Substitutions in a minibinder against a TonB-dependent receptor-like barrel domain

The surface covered by the binder centres on the last β-strand of the target, a TonB-dependent receptor-like β-barrel domain-containing protein from Hyphomicrobiaceae, and extends onto nearby strands and loops. All structures and binding outcomes here are predictions, with no measured affinities behind them.

Target sequence: MLFEQRNATFYGVELLGEYDVGSVWRGTWGFDGQYDFVHAKFDNGEYVPRMPPHRLGGGVYYRDSTWFARVGLLHAFEQTQVAPDELTTPGYTLLNAELAYVVKTQPGPSGFAPTMLIGLKGDNLLDEQVLNSASFKRREGVLESGANVRLFGSLRF

Starting binder: QYEYELDPDLRRYIPDDPDAKYYILFQITFNFKKDDDDPDGIEIETSVSIYYYDKDTDRLYRLN

Backbone model:
């Protein structure tokens, strides 16, 4: 099989940040944000296929020793920077929410005090239809579902 | 070792307890889908994942 290599120029940005706005009662609240993109072109000017869209997101969170809560939006822009035989993918907006609670037991007579976390996470609460233009690069998002709710937890021992 | 990756958001919900070494993690996912043939119907697809997490090695093993 003849192997063909094409030179390409890649560059991109991944910006992630959290900003704690202030203290409230027993914890901290703040904003988070993200912006990421990858630009990729072959030397002949054609776009590299299967590249992810530009994404812009942000949310509001609260955390203390017991609770975590967040509501956020992630907007993926329309991907029009596509290879010649590749279709564009429409933009979409995801609404996500999370609520988690940590249960700390008091030590019994033996001193054993396990820690448990239980939480709920809603993803794509607006039930957007999502085409994953970059699923080849990552396992996450390979099978994009509509709105979903997850009950999750952990038990330390 | 199964190569299933834990959702990055869920990783931050593992308590940072220096005395803890092992965790049982569970996740029950409810996916809501519209029934194309029934405008009043909503289909719910449910999946359950149970993991064993070894914090010292940062390894995640699927149990089911």
């Amino acid at each position: 099989m003849l192997f063909e290599q094409r030179n390409a120029t890649f560059y991109g940005v991944e910006l992630l940040g959290e900003y704690d706005v202030g203290s409230v009662w027993r914890g901290t609240w703040g904003f988070d944000g993200q912006y990421d993109f990858v630009h990729a072109k072959f030397d002949n000017g054609e776009y590299v296929p299967r590249m992810p869209p530009h994404r812009l997101g942000g949310g509001v969170y609260y955390r203390d020793s017991t609770w975590f809560a967040r509501v956020g939006l992630l907007h993926a822009f329309e991907q029009t920077q596509v290879a010649p035989d590749e279709l564009t993918t429409p933009g979409y907006t995801l609404l996500n929410a999370e609520l988690a609670y940590v249960v700390k037991t008091q030590p019994g007579p033996s001193g054993f005090a396990p820690t448990m976390l239980i939480g709920l996470k809603g993803d794509n609460l607006l039930d957007e239809q999502v085409l994953n233009s970059a699923s080849f690069k990552r396992r996450e998002g390979v099978l994009e579902s509509g709105a979903n709710v997850r009950l999750f937890g952990s038990l330390r021992f | 070792q199964y190569e299933y990756e834990l959702d990055p958001d869920l990783r931050r919900y593992i308590p940072d307890d220096p005395d803890a070494k092992y965790y049982i993690l569970f996740q029950i996912t409810f996916n809501f889908k519209k029934d194309d043939d029934d405008p009043d119907g909503i289909e719910i697809e449910t999946s359950v994942s149970i993991y064993y997490y070894d914090k010292d090695t940062d390894r995640l093993y699927r149990l089911n």

Residues numbered up to 64 belong to the binder, and every higher number below belongs to the target. Each mutant is made from the current lead, initially the starting binder, and compared with it.

Here Tyr23→Trp is examined. Predicted binding is enhanced by it. The starting binder has no reliable placement on the target, whereas in the mutant Trp23, on the binder's first strand, lies against target Thr115, Ser154, Leu155 and Arg156. The broad indole ring probably anchors this end of the strand. The mutant becomes the current lead.

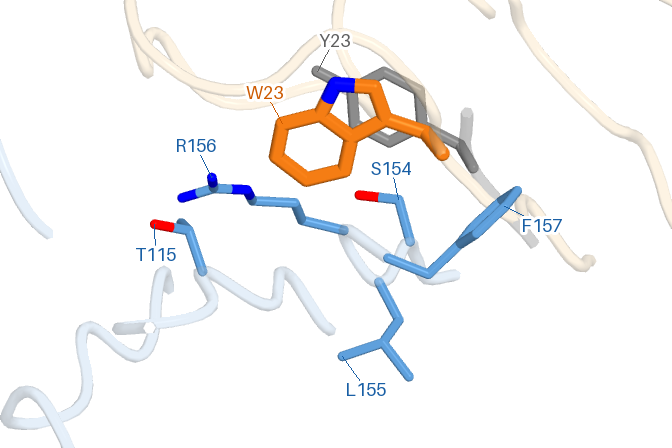
Tyr23→Trp beside target Thr115, Ser154, Leu155 and Arg156, with the old side chain gray, the new one orange and target residues blue. These views use one predicted model apiece and draw its polar contacts as dashes; the discussion ignores those that don't recur across predictions.

Introducing Asp19→Ser/Phe32→Ala is expected to lower binding. Loop position 19 only grazes target Arg156 with either residue. Ala32, farther along the first strand, keeps the backbone hydrogen bond to Ala147 but gives up the ring's packing against Ala147, Asn148 and Val149. The binder's Asp17 also loses its salt bridge to Arg156, so either loss could be responsible. The pair is dropped.

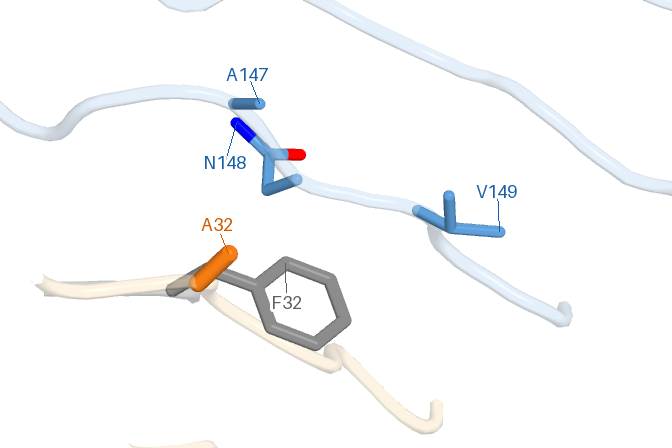
Phe32→Ala with target Ala147, Asn148 and Val149.

According to the prediction, Thr29→Asp/Phe30→Trp makes the binder better at holding the target. Both positions lie in the first strand. Thr29 merely rests against target Asn148, while Asp29 hydrogen bonds to it and forms a salt bridge with Arg150. Trp30 retains the backbone bond to Val149 and adds packing on Val149 and Leu151, and the binder's Asn31 now hydrogen bonds to Asn148. Neighbouring strand residues point opposite ways, so the pair plausibly suits a charged face and a nonpolar face at once. Both substitutions enter the current lead.

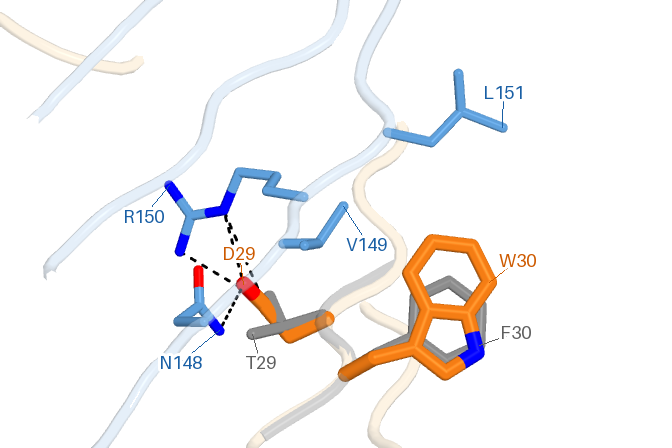
Thr29→Asp/Phe30→Trp with target Asn148, Val149, Arg150 and Leu151.

What happens to modelled binding with Asp19→Gly/Tyr22→His is that it stays put. Gly19 is as marginal to target Arg156 as the aspartate. His22, at the start of the first strand, preserves the tyrosine's backbone bond and packing with Phe157. The current lead stands.

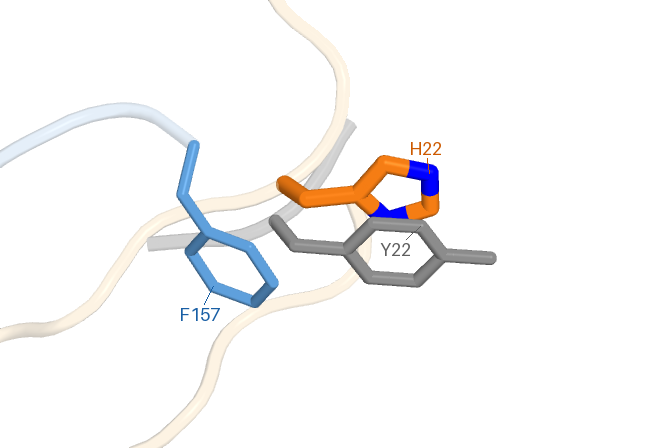
Tyr22→His next to target Phe157.

Next, Tyr13→Thr/Phe32→Trp is examined. Computed binding is essentially unaffected. In the binder's helix, Thr13 loses the tyrosine's hydrogen bond to target Arg150, stays against Phe152, and gains packing on Leu117 and another bond to Ser154. Trp32 reproduces the phenylalanine's contacts. Elsewhere, the binder's Asp7 and Asp9 pair with Arg150, while Pro15 leaves Val102, Thr115 and Leu117. Gains and losses may cancel, and neither substitution is kept.

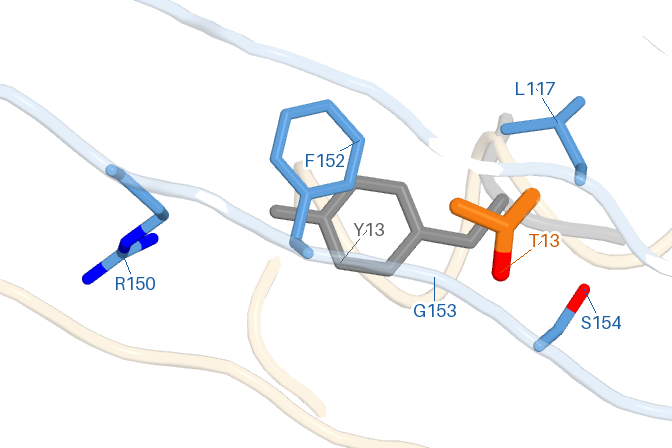
Tyr13→Thr among target Leu117, Arg150, Phe152 and Ser154.

Introducing Ser49→Arg leaves predicted binding intact. Neither side chain at this position on the binder's second strand makes lasting contact with the target. The binder's Gln27 loses its hydrogen bond to Arg150 and its packing on Phe152, at no evident cost. Ser49 stays.

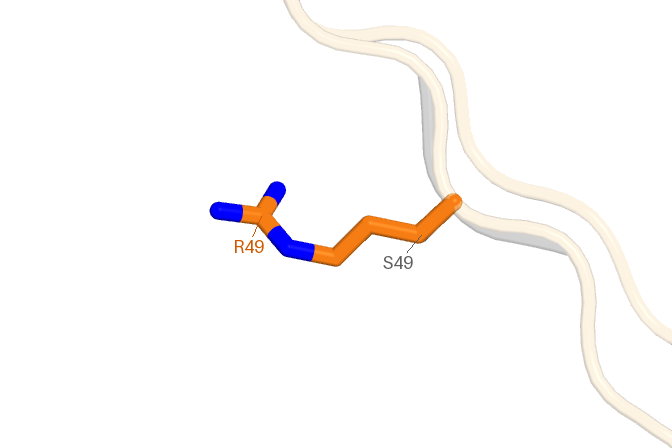
Ser49→Arg, with no target residue close enough to be drawn.

The prediction is that Tyr22→Ile/Trp23→Leu makes the binder worse at holding the target. Ile22 keeps the contacts with target Phe157, but Leu23 reaches only Arg156, giving up Ser154 and Leu155. The binder's Tyr13 also trades its bonds to Arg150 and Ser154 for one to Glu98, and Pro15 leaves Val102. Loss of the indole is the likelier cause, given the earlier effect of Trp23 alone. The mutant is set aside.

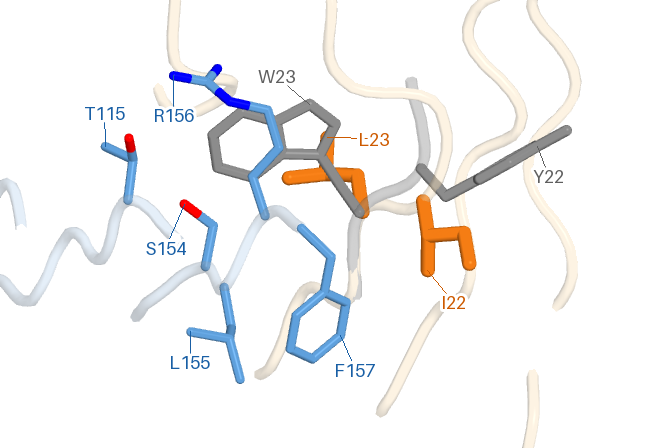
Tyr22→Ile/Trp23→Leu with target Thr115, Ser154, Leu155, Arg156 and Phe157.

With Ile14→Val/Leu25→Phe, modelled binding goes down. Val14, in the loop after the helix, loses a faint contact with target Ser154, and Phe25 in the first strand packs on Ser154 as leucine does. These small differences explain little. However, Tyr13 loses its bonds to Arg150 and Ser154 and Pro15 leaves Val102, suggesting that the helix and loop are displaced. The current lead is retained.

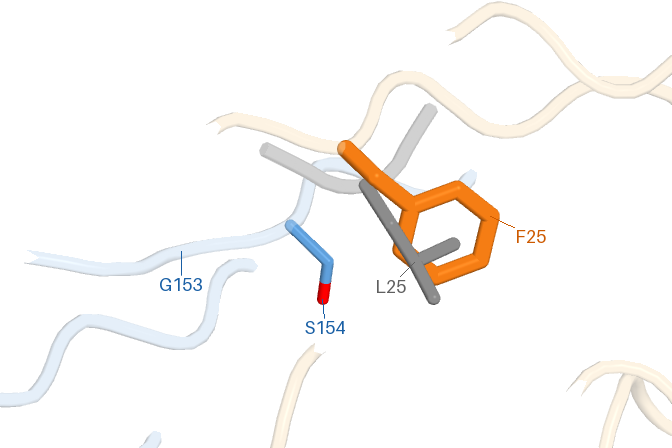
Leu25→Phe beside target Gly153 and Ser154.

Here Tyr13→Phe/Asp29→Ser is examined. Predicted binding is diminished by it. Phe13 stays on target Phe152 and adds Leu117, but has no hydroxyl to bond with Arg150. Ser29 still hydrogen bonds to Asn148 but cannot form the salt bridge to Arg150, and a new one from the binder's Asp9 does not make up the difference. The Thr13 mutant tolerates losing the same hydrogen bond, which casts more suspicion on the missing charge at 29. Neither substitution is kept.

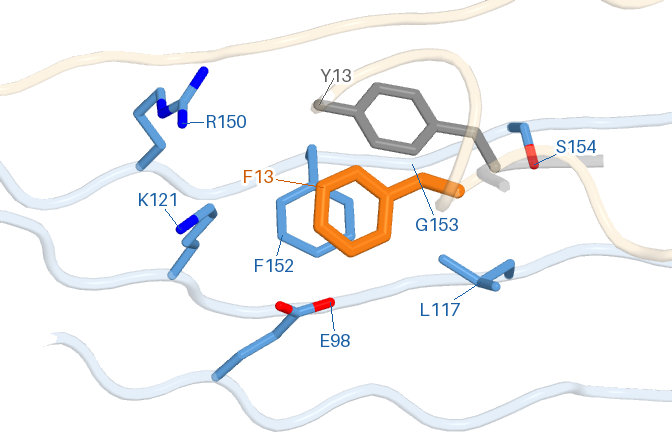
Tyr13→Phe with target Leu117, Arg150, Phe152 and Ser154.

Introducing Arg12→Tyr/Phe26→Tyr is predicted to lower binding. In the helix, Arg12 forms a salt bridge with target Glu98 but sits near the like charge of Lys121; Tyr12 only brushes Glu98 and Leu117. In the first strand, Tyr26 keeps the backbone bond to Gly153 and packing on Phe152 and Gly153, but loses Leu151. A hydroxyl may be unwelcome on this nonpolar patch, although the two effects cannot be separated. The pair is discarded.

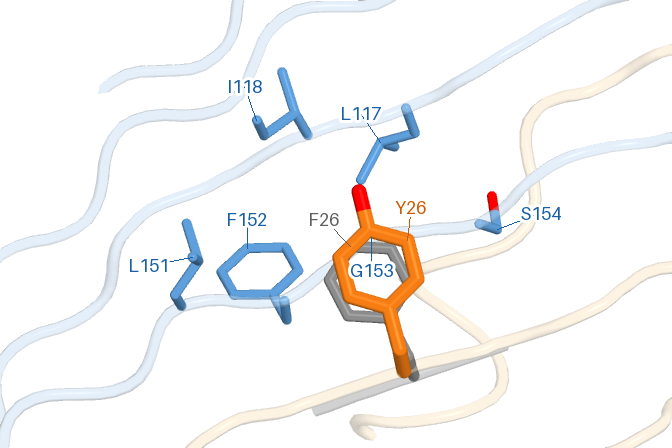
Phe26→Tyr against target Leu151, Phe152 and Gly153.

According to the prediction, Tyr22→Leu/Tyr52→Gln makes the binder no better or worse at holding the target. Leu22 preserves the backbone bond and packing with target Phe157. Gln52, on the second strand, hardly reaches that ring, where Tyr52 packs against it. Aromatic contact with Phe157 therefore seems dispensable. The current lead is unchanged.

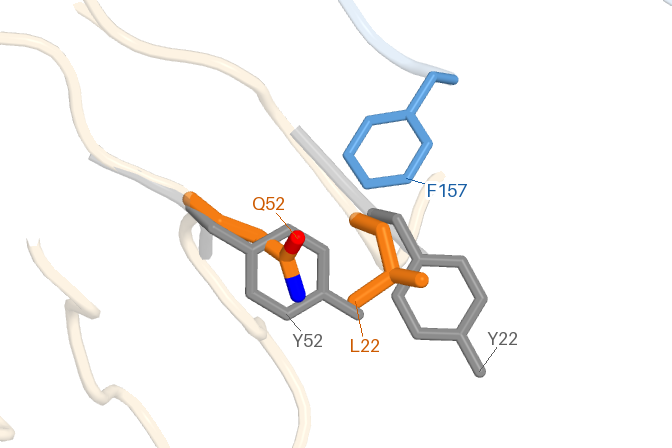
Tyr22→Leu/Tyr52→Gln around target Phe157.

What happens to computed binding with Asp17→Thr/Asp19→Ile is that it falls steeply. Asp17, in the loop before the first strand, hydrogen bonds to target Thr115 and forms a salt bridge with Arg156; Thr17 does neither. Ile19 loses only a glancing contact. Pro15 also leaves Val102 and Leu117, and Tyr13 switches from Arg150 to Glu98, as Asp7 picks up Arg150. Since the Gly19 mutant is tolerated, losing Asp17 is the likelier cause, though isoleucine could itself distort the loop. Both aspartates stay.

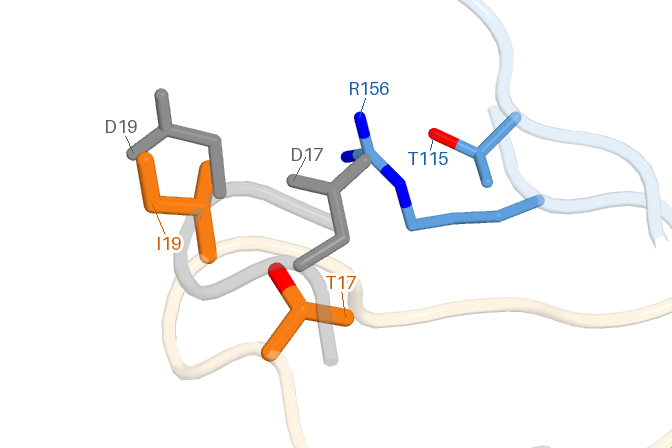
Asp17→Thr/Asp19→Ile near target Thr115 and Arg156.

Now Tyr22→Lys/Gln27→Glu is examined. Modelled binding is enhanced by it. Lys22 keeps the usual contacts with target Phe157. In the middle of the first strand, Gln27 hydrogen bonds to Arg150 and packs on Arg150 and Phe152; Glu27 gives up Phe152 but forms a salt bridge with the arginine. A second carboxylate beside Arg150 is the plausible source of the gain, though it is not tested alone. This mutant becomes the current lead.

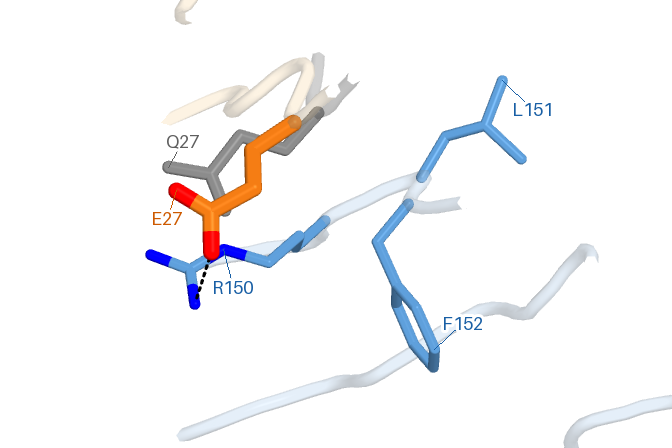
Gln27→Glu with target Arg150, Leu151 and Phe152.

Introducing Asp29→Thr/Trp30→Phe is expected to lower binding. Restoring these starting residues removes the salt bridge to target Arg150 and the hydrogen bond to Asn148 at position 29, and the packing on Val149 and Leu151 at position 30. The binder's Tyr13 and Asn31 lose hydrogen bonds too. Glu27 apparently cannot stand in for this pair, so Asp29 and Trp30 remain.

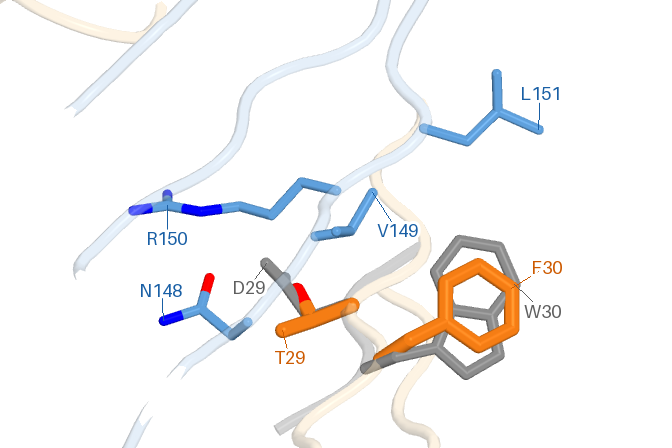
Asp29→Thr/Trp30→Phe with target Asn148, Val149, Arg150 and Leu151.

By the prediction, Asp9→Glu/Arg12→Ser makes the binder better at holding the target. Asp9, in the helix, has no persistent contact, whereas Glu9, one methylene longer, forms salt bridges with target Lys121, Arg139 and Arg150. Ser12 just brushes Leu117, giving up the salt bridge to Glu98 but also removing a positive charge near Lys121. Longer reach and less repulsion may both contribute. The pair is carried into the current lead.

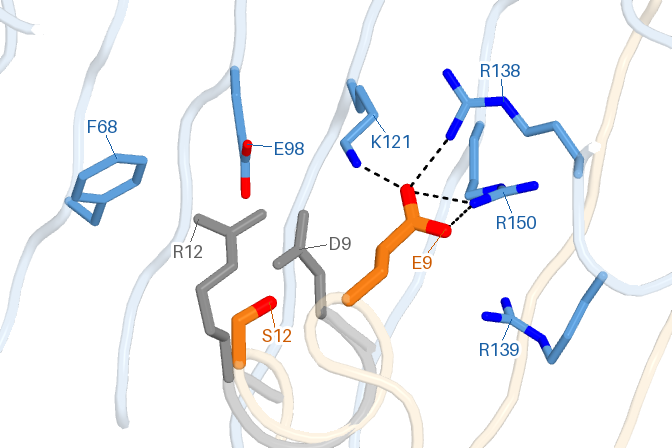
Asp9→Glu/Arg12→Ser with target Glu98, Lys121, Arg139 and Arg150.

With Asn31→Asp/Asp36→Pro, predicted binding stays put. Asp31 hydrogen bonds to target Asn148 as the asparagine does, and loop position 36 has no steady partner with either residue. The pair is not adopted.

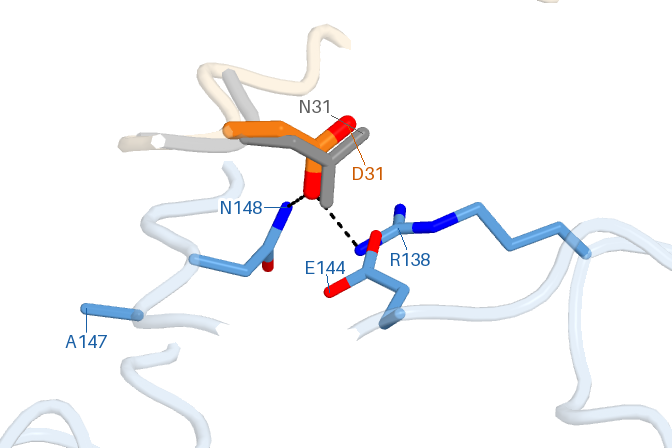
Asn31→Asp near target Arg138, Glu144 and Asn148.

Here Asn31→Asp is examined alone. Computed binding is about the same. In this model Asp31 keeps the bond to target Asn148 and gains a salt bridge with Arg138, but also lies against the negatively charged Glu144. Attraction and repulsion may offset each other, and Asn31 stays.

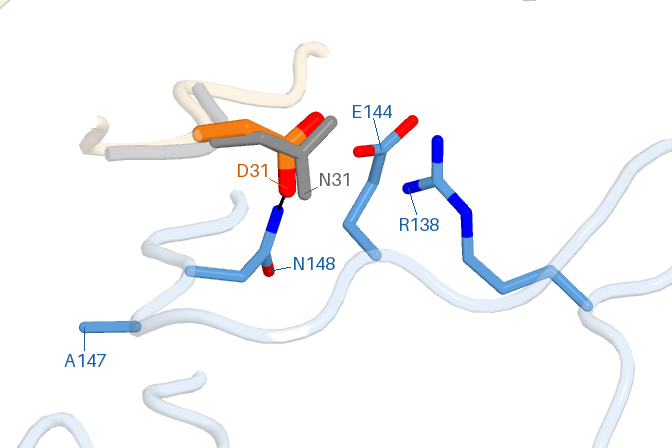
Asn31→Asp alone, with target Arg138, Glu144, Ala147 and Asn148.

The best design overall carries Asp9→Glu/Arg12→Ser/Tyr22→Lys/Tyr23→Trp/Gln27→Glu/Thr29→Asp/Phe30→Trp. It is predicted to bind far better than the starting binder, with a confidently modelled interface.

Final binder: QYEYELDPELRSYIPDDPDAKKWILFEIDWNFKKDDDDPDGIEIETSVSIYYYDKDTDRLYRLN

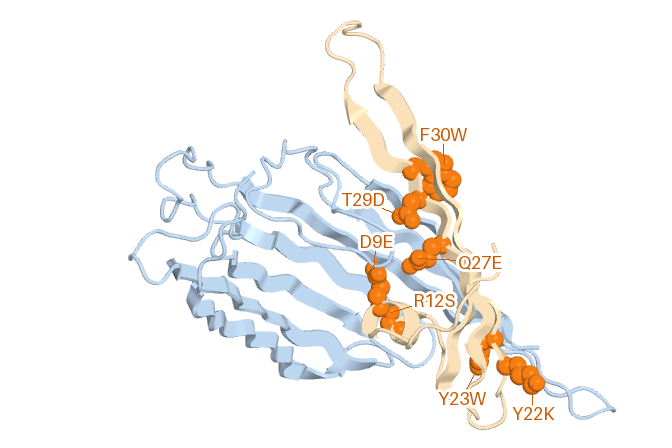
The final complex, with the target pale blue, the binder pale orange and the side chains that differ from the start as orange spheres.

The predictions favor a binder strand that pairs with target Ala147 to Phe157 through backbone hydrogen bonds from positions 22, 24, 26, 28, 30 and 32. Along it they favor large aromatics: tryptophan at 23, the only gain traced to a single substitution, phenylalanine at 26, tryptophan at 30, and phenylalanine or tryptophan at 32. They also favor acids facing the target's basic residues, with Glu9, Glu27 and Asp29 around Arg150, the two glutamates also reaching Arg139, and Asp17 at Arg156.

Position 22 accepts varied side chains, and the substitutions tried at 31, 36, 49 and 52 make little predicted difference. The things to avoid, inferred mostly from paired substitutions, are neutralizing Asp17 or Asp29, shrinking the aromatics at 23, 30 or 32, adding a hydroxyl at 26, and disturbing the packing around Ile14 and Leu25. Added negative charge appears most useful where it reaches the basic cluster without meeting a target acid.